Student: One glutamine on this target, a Rieske (2Fe-2S) protein from the Terrabacteria group, touches three strands of the starting minibinder. What surrounds it?

Target: MAGVRHRPASSTLVSVAVEYRVGPLDLIPERGGILAVAGDVEVGVFRLGGELRAYENRCRHQGGPVCTGEILGRYEAVLEPDGTIAGERVVDAEPRLVCPWHGWEYDLATGRCASDRRFSLKRYQVSVREGDVYVHV

Starting binder: GPPPRIEIDVDPEQYDEDGQPIPNIYVLIIDKDGRTVVITIEFTDEAEFERVLRALRAIAAAFNQ

Here is the predicted structure of the unmutated complex.
């Protein structure tokens, strides 16, 4: 697909992804990740709840290296029965990947931007075969 | 081992280099050994994306039963 700079409006493209081996599965800790190069892109591969997620290492804000960022729990308000705010808590089941440049946060499970739900990290499919992790670009 | 299967996944929020949305559908064809072929379908039309997604999900469900 190199060399196609502009698609006609309303066009649909079908392609077969190129497979890149990124390393053994055992290198990826739960709630953590590794960086790998897959062709022309740098990809973070993360483990959450025993499942893998792969995202381009490019923040939607200004292109920062989002996949090098911290993985933190999500804050949410704790409400009284009357609806007033009693405090805050961290929801560890819904971790966020936080870009180190300007602190934009992304749901680790989906890549969706927390502060502007119109944007997401570019996600790649992953597979595991014979103990090795593959990213499909 | 497990039977071969087809899985459908989506990324409706991809954008091209000009900032135009390109919703993606991924068709994963998975054999009994976990070997996976990924077919990517890119759209410029959200209604077409939704129509094709619905059709593919129906096909995958039929194949997987």
């Amino acid at each position: 697909m190199a060399g196609v700079r502009h698609r006609p409006a309303s066009s649909t493209l079908v392609s077969v992804a190129v497979e890149y081996r990124v390393g053994p599965l055992d290198l990826i800790p739960e709630r953590g990740g590794i960086l790998a190069v897959a062709g022309d892109v740098e990809v973070g591969v993360f483990r959450l709840g025993g499942e893998l997620r792969a995202y381009e290492n490019r923040c939607r804000h200004q292109g920062g290296p989002v996949c090098t960022g911290e993985i933190l729990g999500r804050y949410e308000a704790v409400l009284e029965p009357d609806g007033t705010i009693a405090g805050e808590r961290v929801v560890d089941a819904e971790p966020r990947l936080v870009c180190p440049w300007h602190g934009w946060e992304y749901d680790l499970a989906t890549g969706r931007c927390a502060s502007d739900r119109r944007f997401s990290l570019k996600r790649y499919q992953v597979s595991v075969r014979e103990g090795d992790v593959y990213v499909h670009v | 081992g497990p039977p071969p299967r087809i899985e459908i996944d989506v990324d409706p929020e991809q954008y091209d280099e000009d900032g135009q949305p390109i919703p993606n559908i991924y068709v994963l064809i998975i054999d009994k050994d976990g070997r996976t072929v990924v077919i990517t379908i890119e759209f410029t039309d959200e209604a077409e994306f939704e129509r094709v997604l619905r059709a593919l999900r129906a096909i995958a469900a039929a194949f997987n039963q």

Tutor: That is target Gln125, met by binder Asp9, Tyr26 and Val38. The binder's third strand also pairs, backbone to backbone, with target Leu13, Ser15 and Ala17. All structures and binding effects here are computed, not measured. Each mutant alters the best binder so far, the incumbent, and its mutations persist only if it takes over.

Student: What does p.Glu13Gln + p.Leu28Asn do?

Tutor: Predicted affinity increases, making this the incumbent. Loop residue 13 trades a salt bridge with target Arg112 for packing against target Ser120. On the second strand, Asn28's amide hydrogen-bonds to target Gln125, which leucine only grazes. Either change could be responsible.

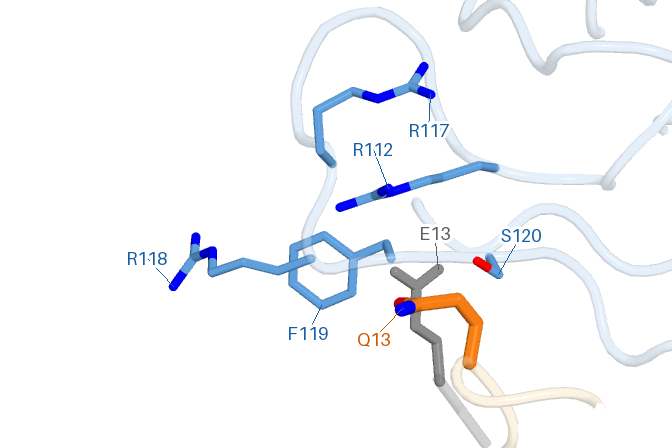
Binder p.Glu13Gln near target Arg112 and Ser120, with the old side chain gray, the new orange and target residues blue. Throughout, dashed lines are the polar contacts of just the one model drawn; some don't hold up in repeat predictions, and the text doesn't count them.

Student: And p.Tyr15His + p.Arg35Leu?

Tutor: This mutant is far less likely to bind, by the model. In the incumbent, Tyr15 hydrogen-bonds to the backbone of target Arg118 and Phe119, while Arg35 rests against target Arg129. The mutant cannot be placed reliably, so contacts offer no explanation.

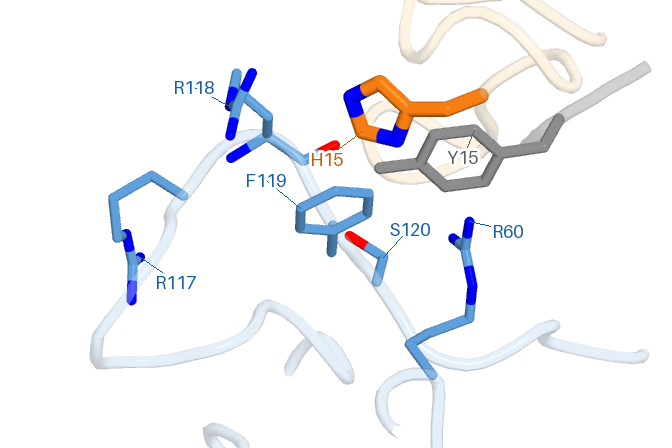
Binder p.Tyr15His, overlaid on the incumbent's pose, near target Arg118 and Phe119.

Student: What about p.Asp18Tyr + p.Asp45Ser?

Tutor: Predicted affinity is essentially unchanged, and the incumbent stays. Both sit in loops: Tyr18 gains contact with target His6, while Ser45 gives up a marginal one with target Ser10.

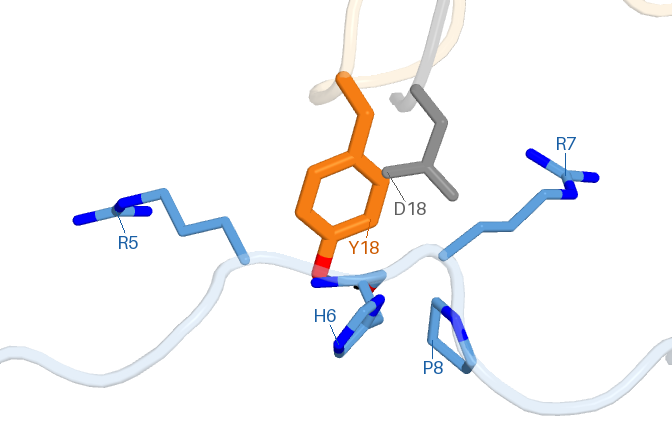
Binder p.Asp18Tyr beside target His6.

Student: How does p.Asp11Glu + p.Thr40Ser fare?

Tutor: It is expected to hurt. Ser40 keeps the strand pairing, but Glu11 and nearby Asp9 no longer form salt bridges with target Arg123, and binder Val10 loses its backbone hydrogen bond there. The longer acid may unsettle the first strand.

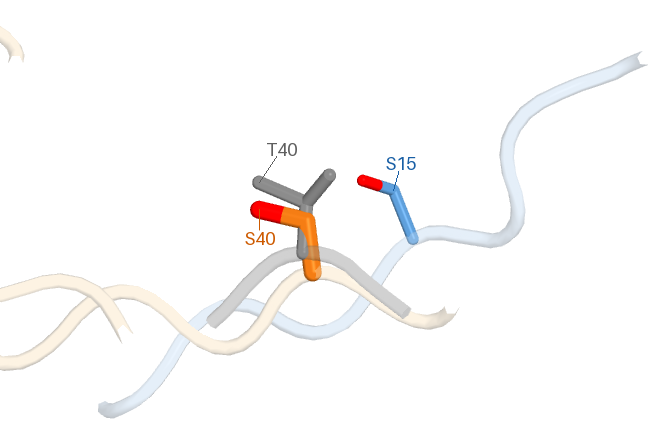
Binder p.Thr40Ser opposite target Ser15.

Student: Suppose the mutations are p.Glu42Lys + p.Glu48Gln?

Tutor: That mutant is predicted to bind more weakly. Glu42 pairs with target Leu13, and helix residue Glu48 hydrogen-bonds to target Thr12. With both acids replaced, the binder docks differently, putting Lys42 near target Arg74 and Gln48 by target Glu80.

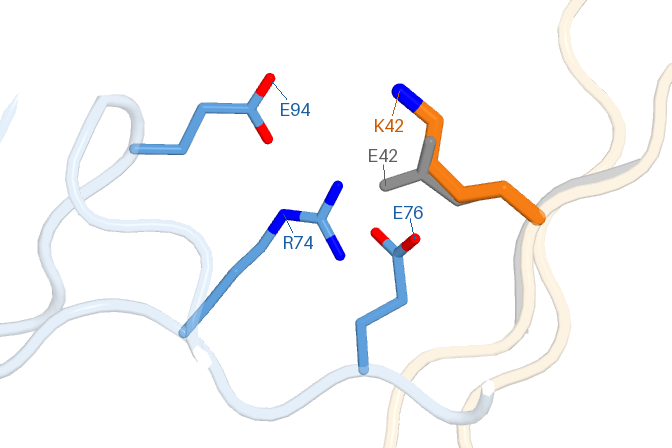
Binder p.Glu42Lys near target Arg74 and Glu76, with the old binder overlaid on the new pose.

Student: What comes of p.Tyr15Phe + p.Thr36Ser?

Tutor: Predicted affinity decreases. Phe15 still leans on target Arg118 but lacks the hydroxyl for hydrogen bonding. Ser36, a methyl short of threonine, loosens the third strand's packing against target Ser127 and His136. Either loss might matter.

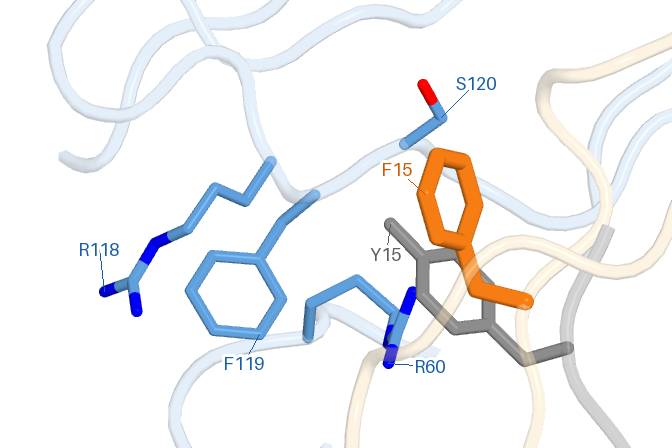
Binder p.Tyr15Phe beside target Arg118 and Phe119.

Student: And p.Gln13Asn + p.Tyr26Phe?

Tutor: The pair is expected to help, and both join the incumbent. The shorter Asn13 lies against target Arg112 and makes a backbone hydrogen bond with target Ser120, while binder Gln14 gains a bond to target Leu121's backbone. Phe26 still meets target Gln125. A better-seated loop is a plausible reason, though neither mutation is isolated.

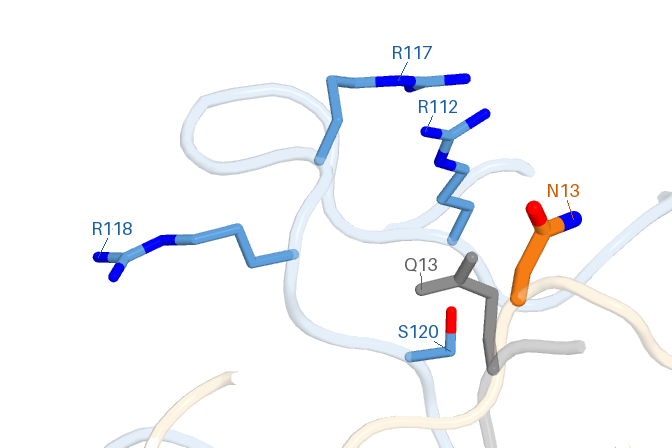
Binder p.Gln13Asn near target Arg112 and Ser120.

Student: What about p.Arg35Lys + p.Gln65Arg?

Tutor: The model finds it about as likely to bind, so neither is kept. Lys35 adds a salt bridge to target Glu19 but remains beside the positive target Arg129, and binder Val38 stops packing against target Ala17. Residue 65 makes no lasting contact either way.

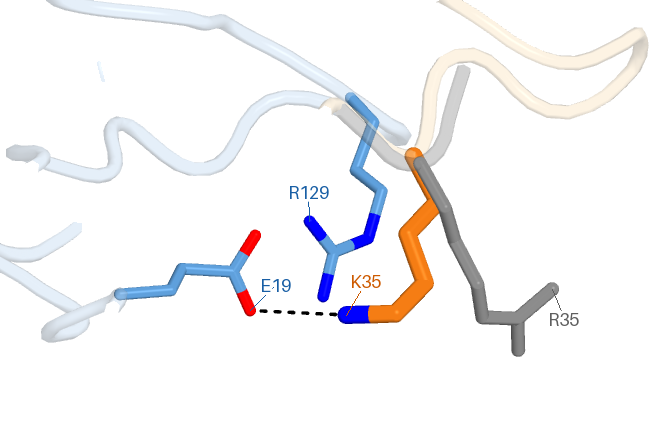
Binder p.Arg35Lys with target Glu19 and Arg129.

Student: How does p.Gln14Arg + p.Glu42Arg do?

Tutor: Predicted affinity decreases sharply, and no dependable pose emerges. In the incumbent, Gln14 bonds to target Leu121 and Glu42 forms salt bridges with target Arg7 and Lys122. Arginines may be repelled by this basic surface.

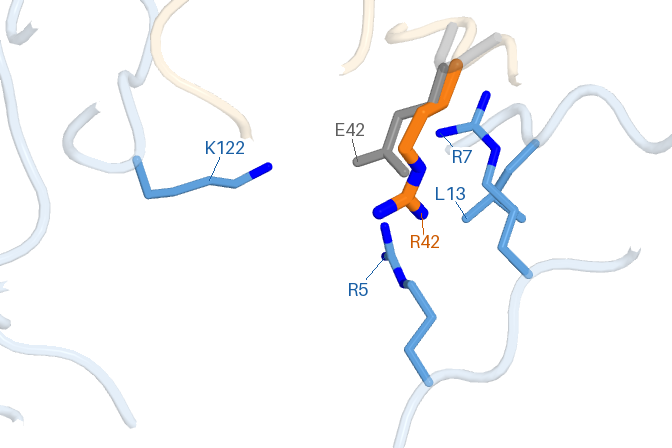
Binder p.Glu42Arg, overlaid on the incumbent's pose, near target Arg7 and Lys122.

Student: What does p.Asn13Asp + p.Gln14Glu do?

Tutor: It is expected to hurt. The acids form salt bridges with target Arg112 and Lys122, but the hydrogen bonds to target Ser120 and Leu121 disappear. Those backbone interactions seem to suit this loop better than charge pairing does.

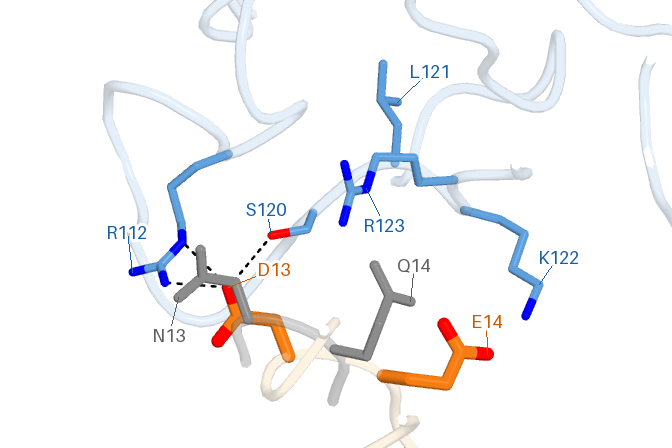
Binder p.Asn13Asp + p.Gln14Glu near target Arg112 and Lys122.

Student: And p.Asp11Thr + p.Gly34Arg?

Tutor: Binding becomes much less likely, by the model. Asp11 only brushes target Arg123, as Gly34 does target Arg129, and the mutant has no trustworthy placement. Those faint contacts don't explain it, though the more positive charge could contribute.

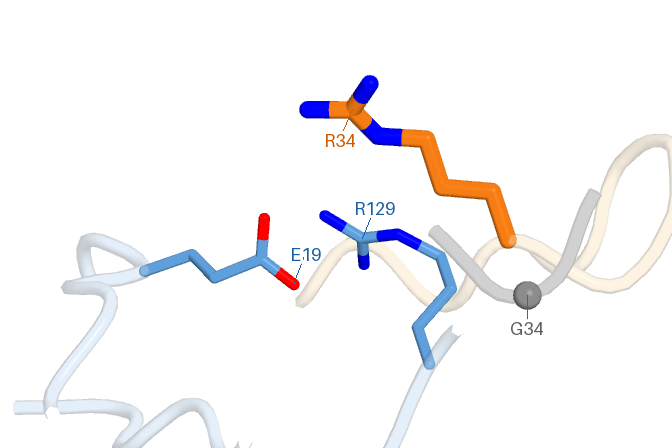
Binder p.Gly34Arg near target Glu19 and Arg129.

Student: What happens with p.Asp9Thr + p.Asn24Glu?

Tutor: Weaker binding is predicted. Thr9 keeps a hydrogen bond to target Gln125 but cannot form aspartate's salt bridge with target Arg123, and binder Val10's backbone bond goes too. New salt bridges from second-strand Glu24 to target Arg5 and Lys122 apparently don't compensate.

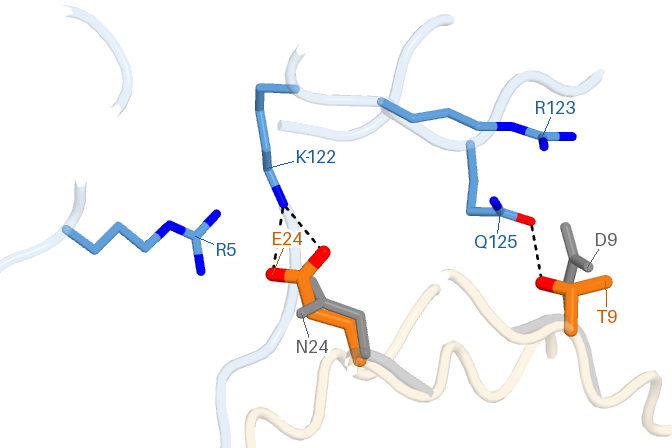
Binder p.Asp9Thr + p.Asn24Glu with target Arg5, Lys122, Arg123 and Gln125.

Student: And p.Asp9Thr + p.Asn28Val?

Tutor: Predicted affinity decreases again. Both positions lose their hydrogen bonds to target Gln125, and the links to target Arg123 vanish as before. Thr9 is common to both mutants, suggesting that the acid matters.

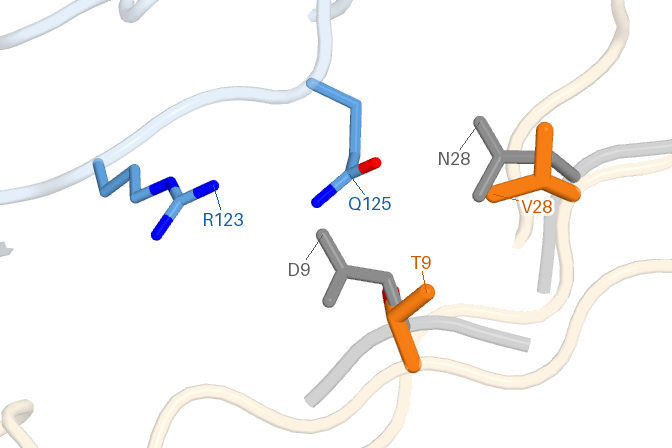
Binder p.Asp9Thr + p.Asn28Val beside target Arg123 and Gln125.

Student: What about p.Asp9Glu + p.Phe26Val?

Tutor: Together they are expected to hurt. Glu9 retains the salt bridge and hydrogen bond, and Val26 still touches target Gln125. However, binder Val10 and Gln14 lose their hydrogen bonds as Asn13 changes partners. A longer acid or a missing ring may shift the fit.

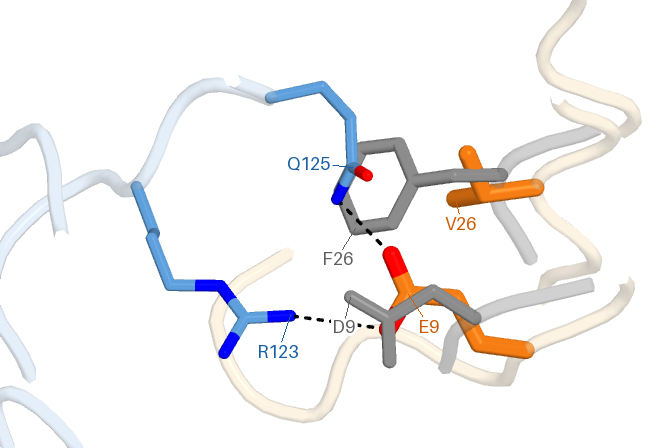
Binder p.Asp9Glu + p.Phe26Val beside target Arg123 and Gln125.

Student: How does p.Arg35Pro + p.Thr40Ser fare?

Tutor: It is predicted to bind far more weakly. Arg35 and Thr40 meet target Arg129 and Ser15 respectively, but the mutant's position is uncertain. Proline, with its constrained backbone and missing amide hydrogen, may distort the third strand, although Ser40 could contribute.

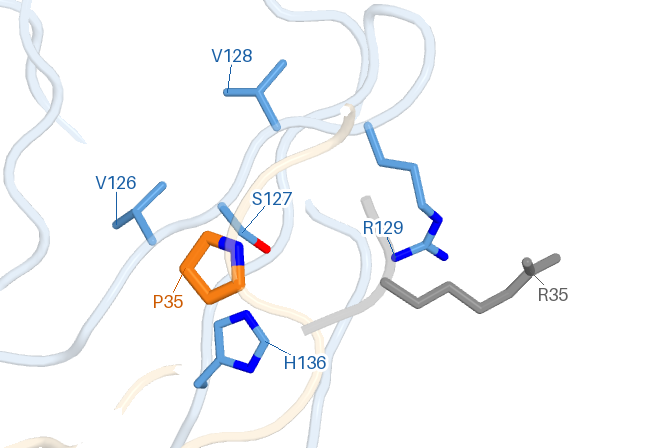
Binder p.Arg35Pro, overlaid on the incumbent's pose, near target Ser127 and Arg129.

Student: And p.Asp11Glu + p.Ile30Thr?

Tutor: The model makes this one less likely to bind. Glu11 gains a salt bridge with target Arg123, yet binder Val10 and Gln14 lose their hydrogen bonds. Residue 30 makes no steady contact in either form. Both Glu11 mutants lose Val10's bond, hinting that the extra length is disruptive.

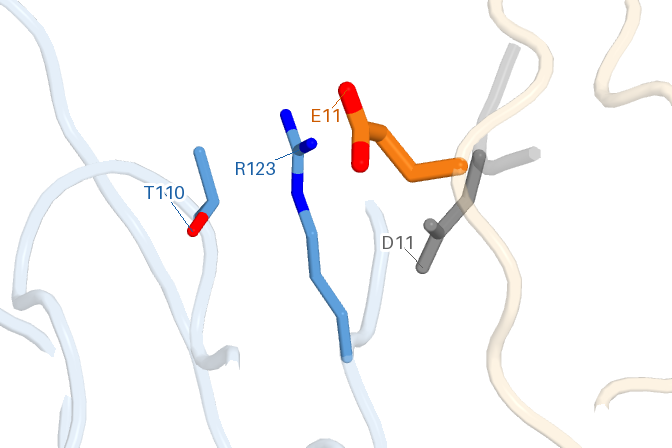
Binder p.Asp11Glu near target Thr110 and Arg123.

Student: What comes of p.Tyr15His + p.Ala55Glu?

Tutor: It is predicted to bind more tightly and becomes the incumbent. Where Tyr15 only rests on target Arg118, the smaller His15 nestles against target Arg60, Phe119 and Ser120, hydrogen-bonding to the serine's backbone. Binder Thr44 extends the pairing to target Ser11, while helix residue 55 has no steady target contact. Histidine's earlier setback may therefore reflect its partner, Leu35, or the different incumbent.

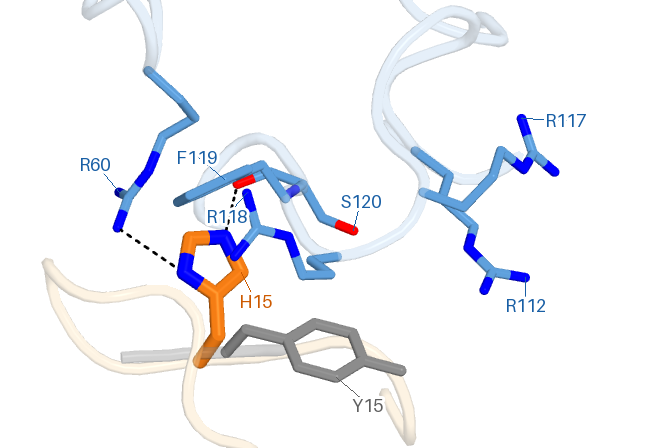
Binder p.Tyr15His with target Arg60, Phe119 and Ser120.

Student: What does p.Thr40Met + p.Glu48Lys do?

Tutor: Predicted affinity decreases. Met40 keeps the pairing and adds packing against target Ala17, and Lys48 still hydrogen-bonds to target Thr12, so the contacts leave this unexplained.

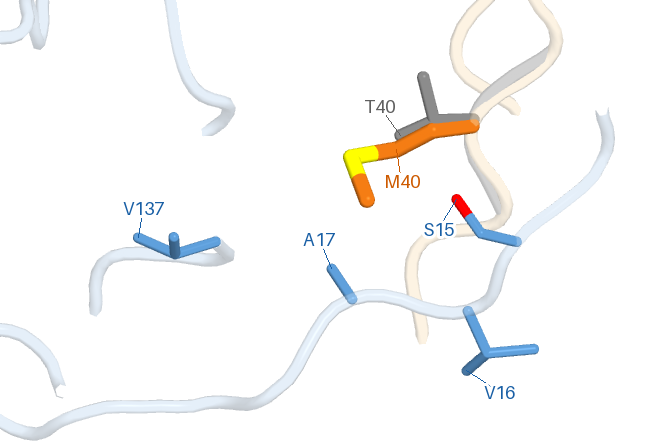
Binder p.Thr40Met beside target Ser15 and Ala17.

Student: And p.His15Tyr + p.Phe26Tyr?

Tutor: That is expected to hurt greatly. Tyr15 returns to target Arg118, abandoning histidine's contacts, while Tyr26 adds a hydrogen bond to target Arg123's backbone. Losing histidine's fit is a plausible cause, but the two mutations aren't separated.

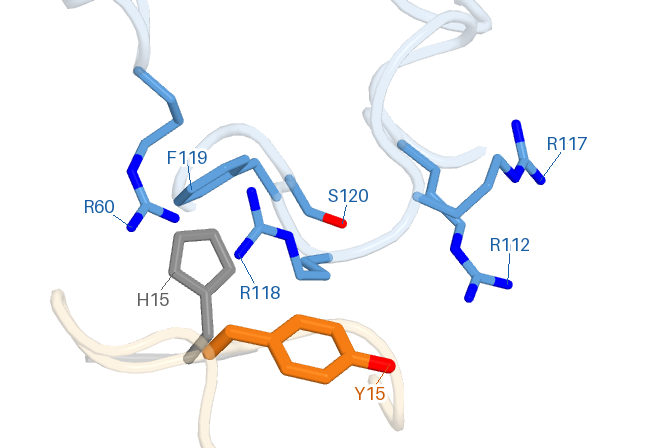
Binder p.His15Tyr near target Arg60, Arg118 and Ser120.

Student: Which design is best overall?

Tutor: The one carrying p.Glu13Asn + p.Tyr15His + p.Tyr26Phe + p.Leu28Asn + p.Ala55Glu. It is predicted to bind far more tightly than the start, with a confidently modelled interface.

Final binder: GPPPRIEIDVDPNQHDEDGQPIPNIFVNIIDKDGRTVVITIEFTDEAEFERVLRELRAIAAAFNQ

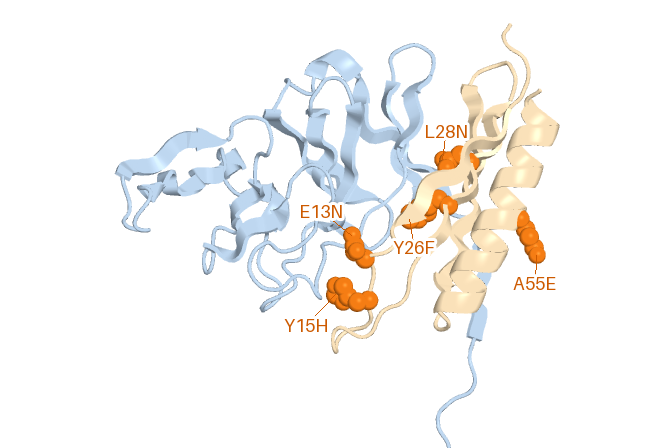
The final complex, with the target pale blue, the binder pale orange and side chains changed from the start as orange spheres.

Student: So what does this target want?

Tutor: The predictions favor a binder strand whose backbone at 38, 40, 42 and 44 pairs with target Ala17, Ser15, Leu13 and Ser11. Binder Thr36 and the hydrophobic Val38, Ile41 and Phe43 supply packing, and Glu48 bonds to target Thr12. Around target Gln125, they favor a short acid at binder position 9 that also reaches target Arg123, phenylalanine at 26 and an amide at 28. In the binder's loop, they favor neutral amides at 13 and 14 and histidine at 15, engaging target Ser120 and Leu121.

They disfavor mutants with positive residues at binder positions 34, 42 or 48, proline or leucine at 35, longer acids at 9 or 11, or acids at both 13 and 14. These lessons rest on paired mutations, but they suggest that even on this arginine-rich surface, a new salt bridge is a poor trade for a backbone hydrogen bond.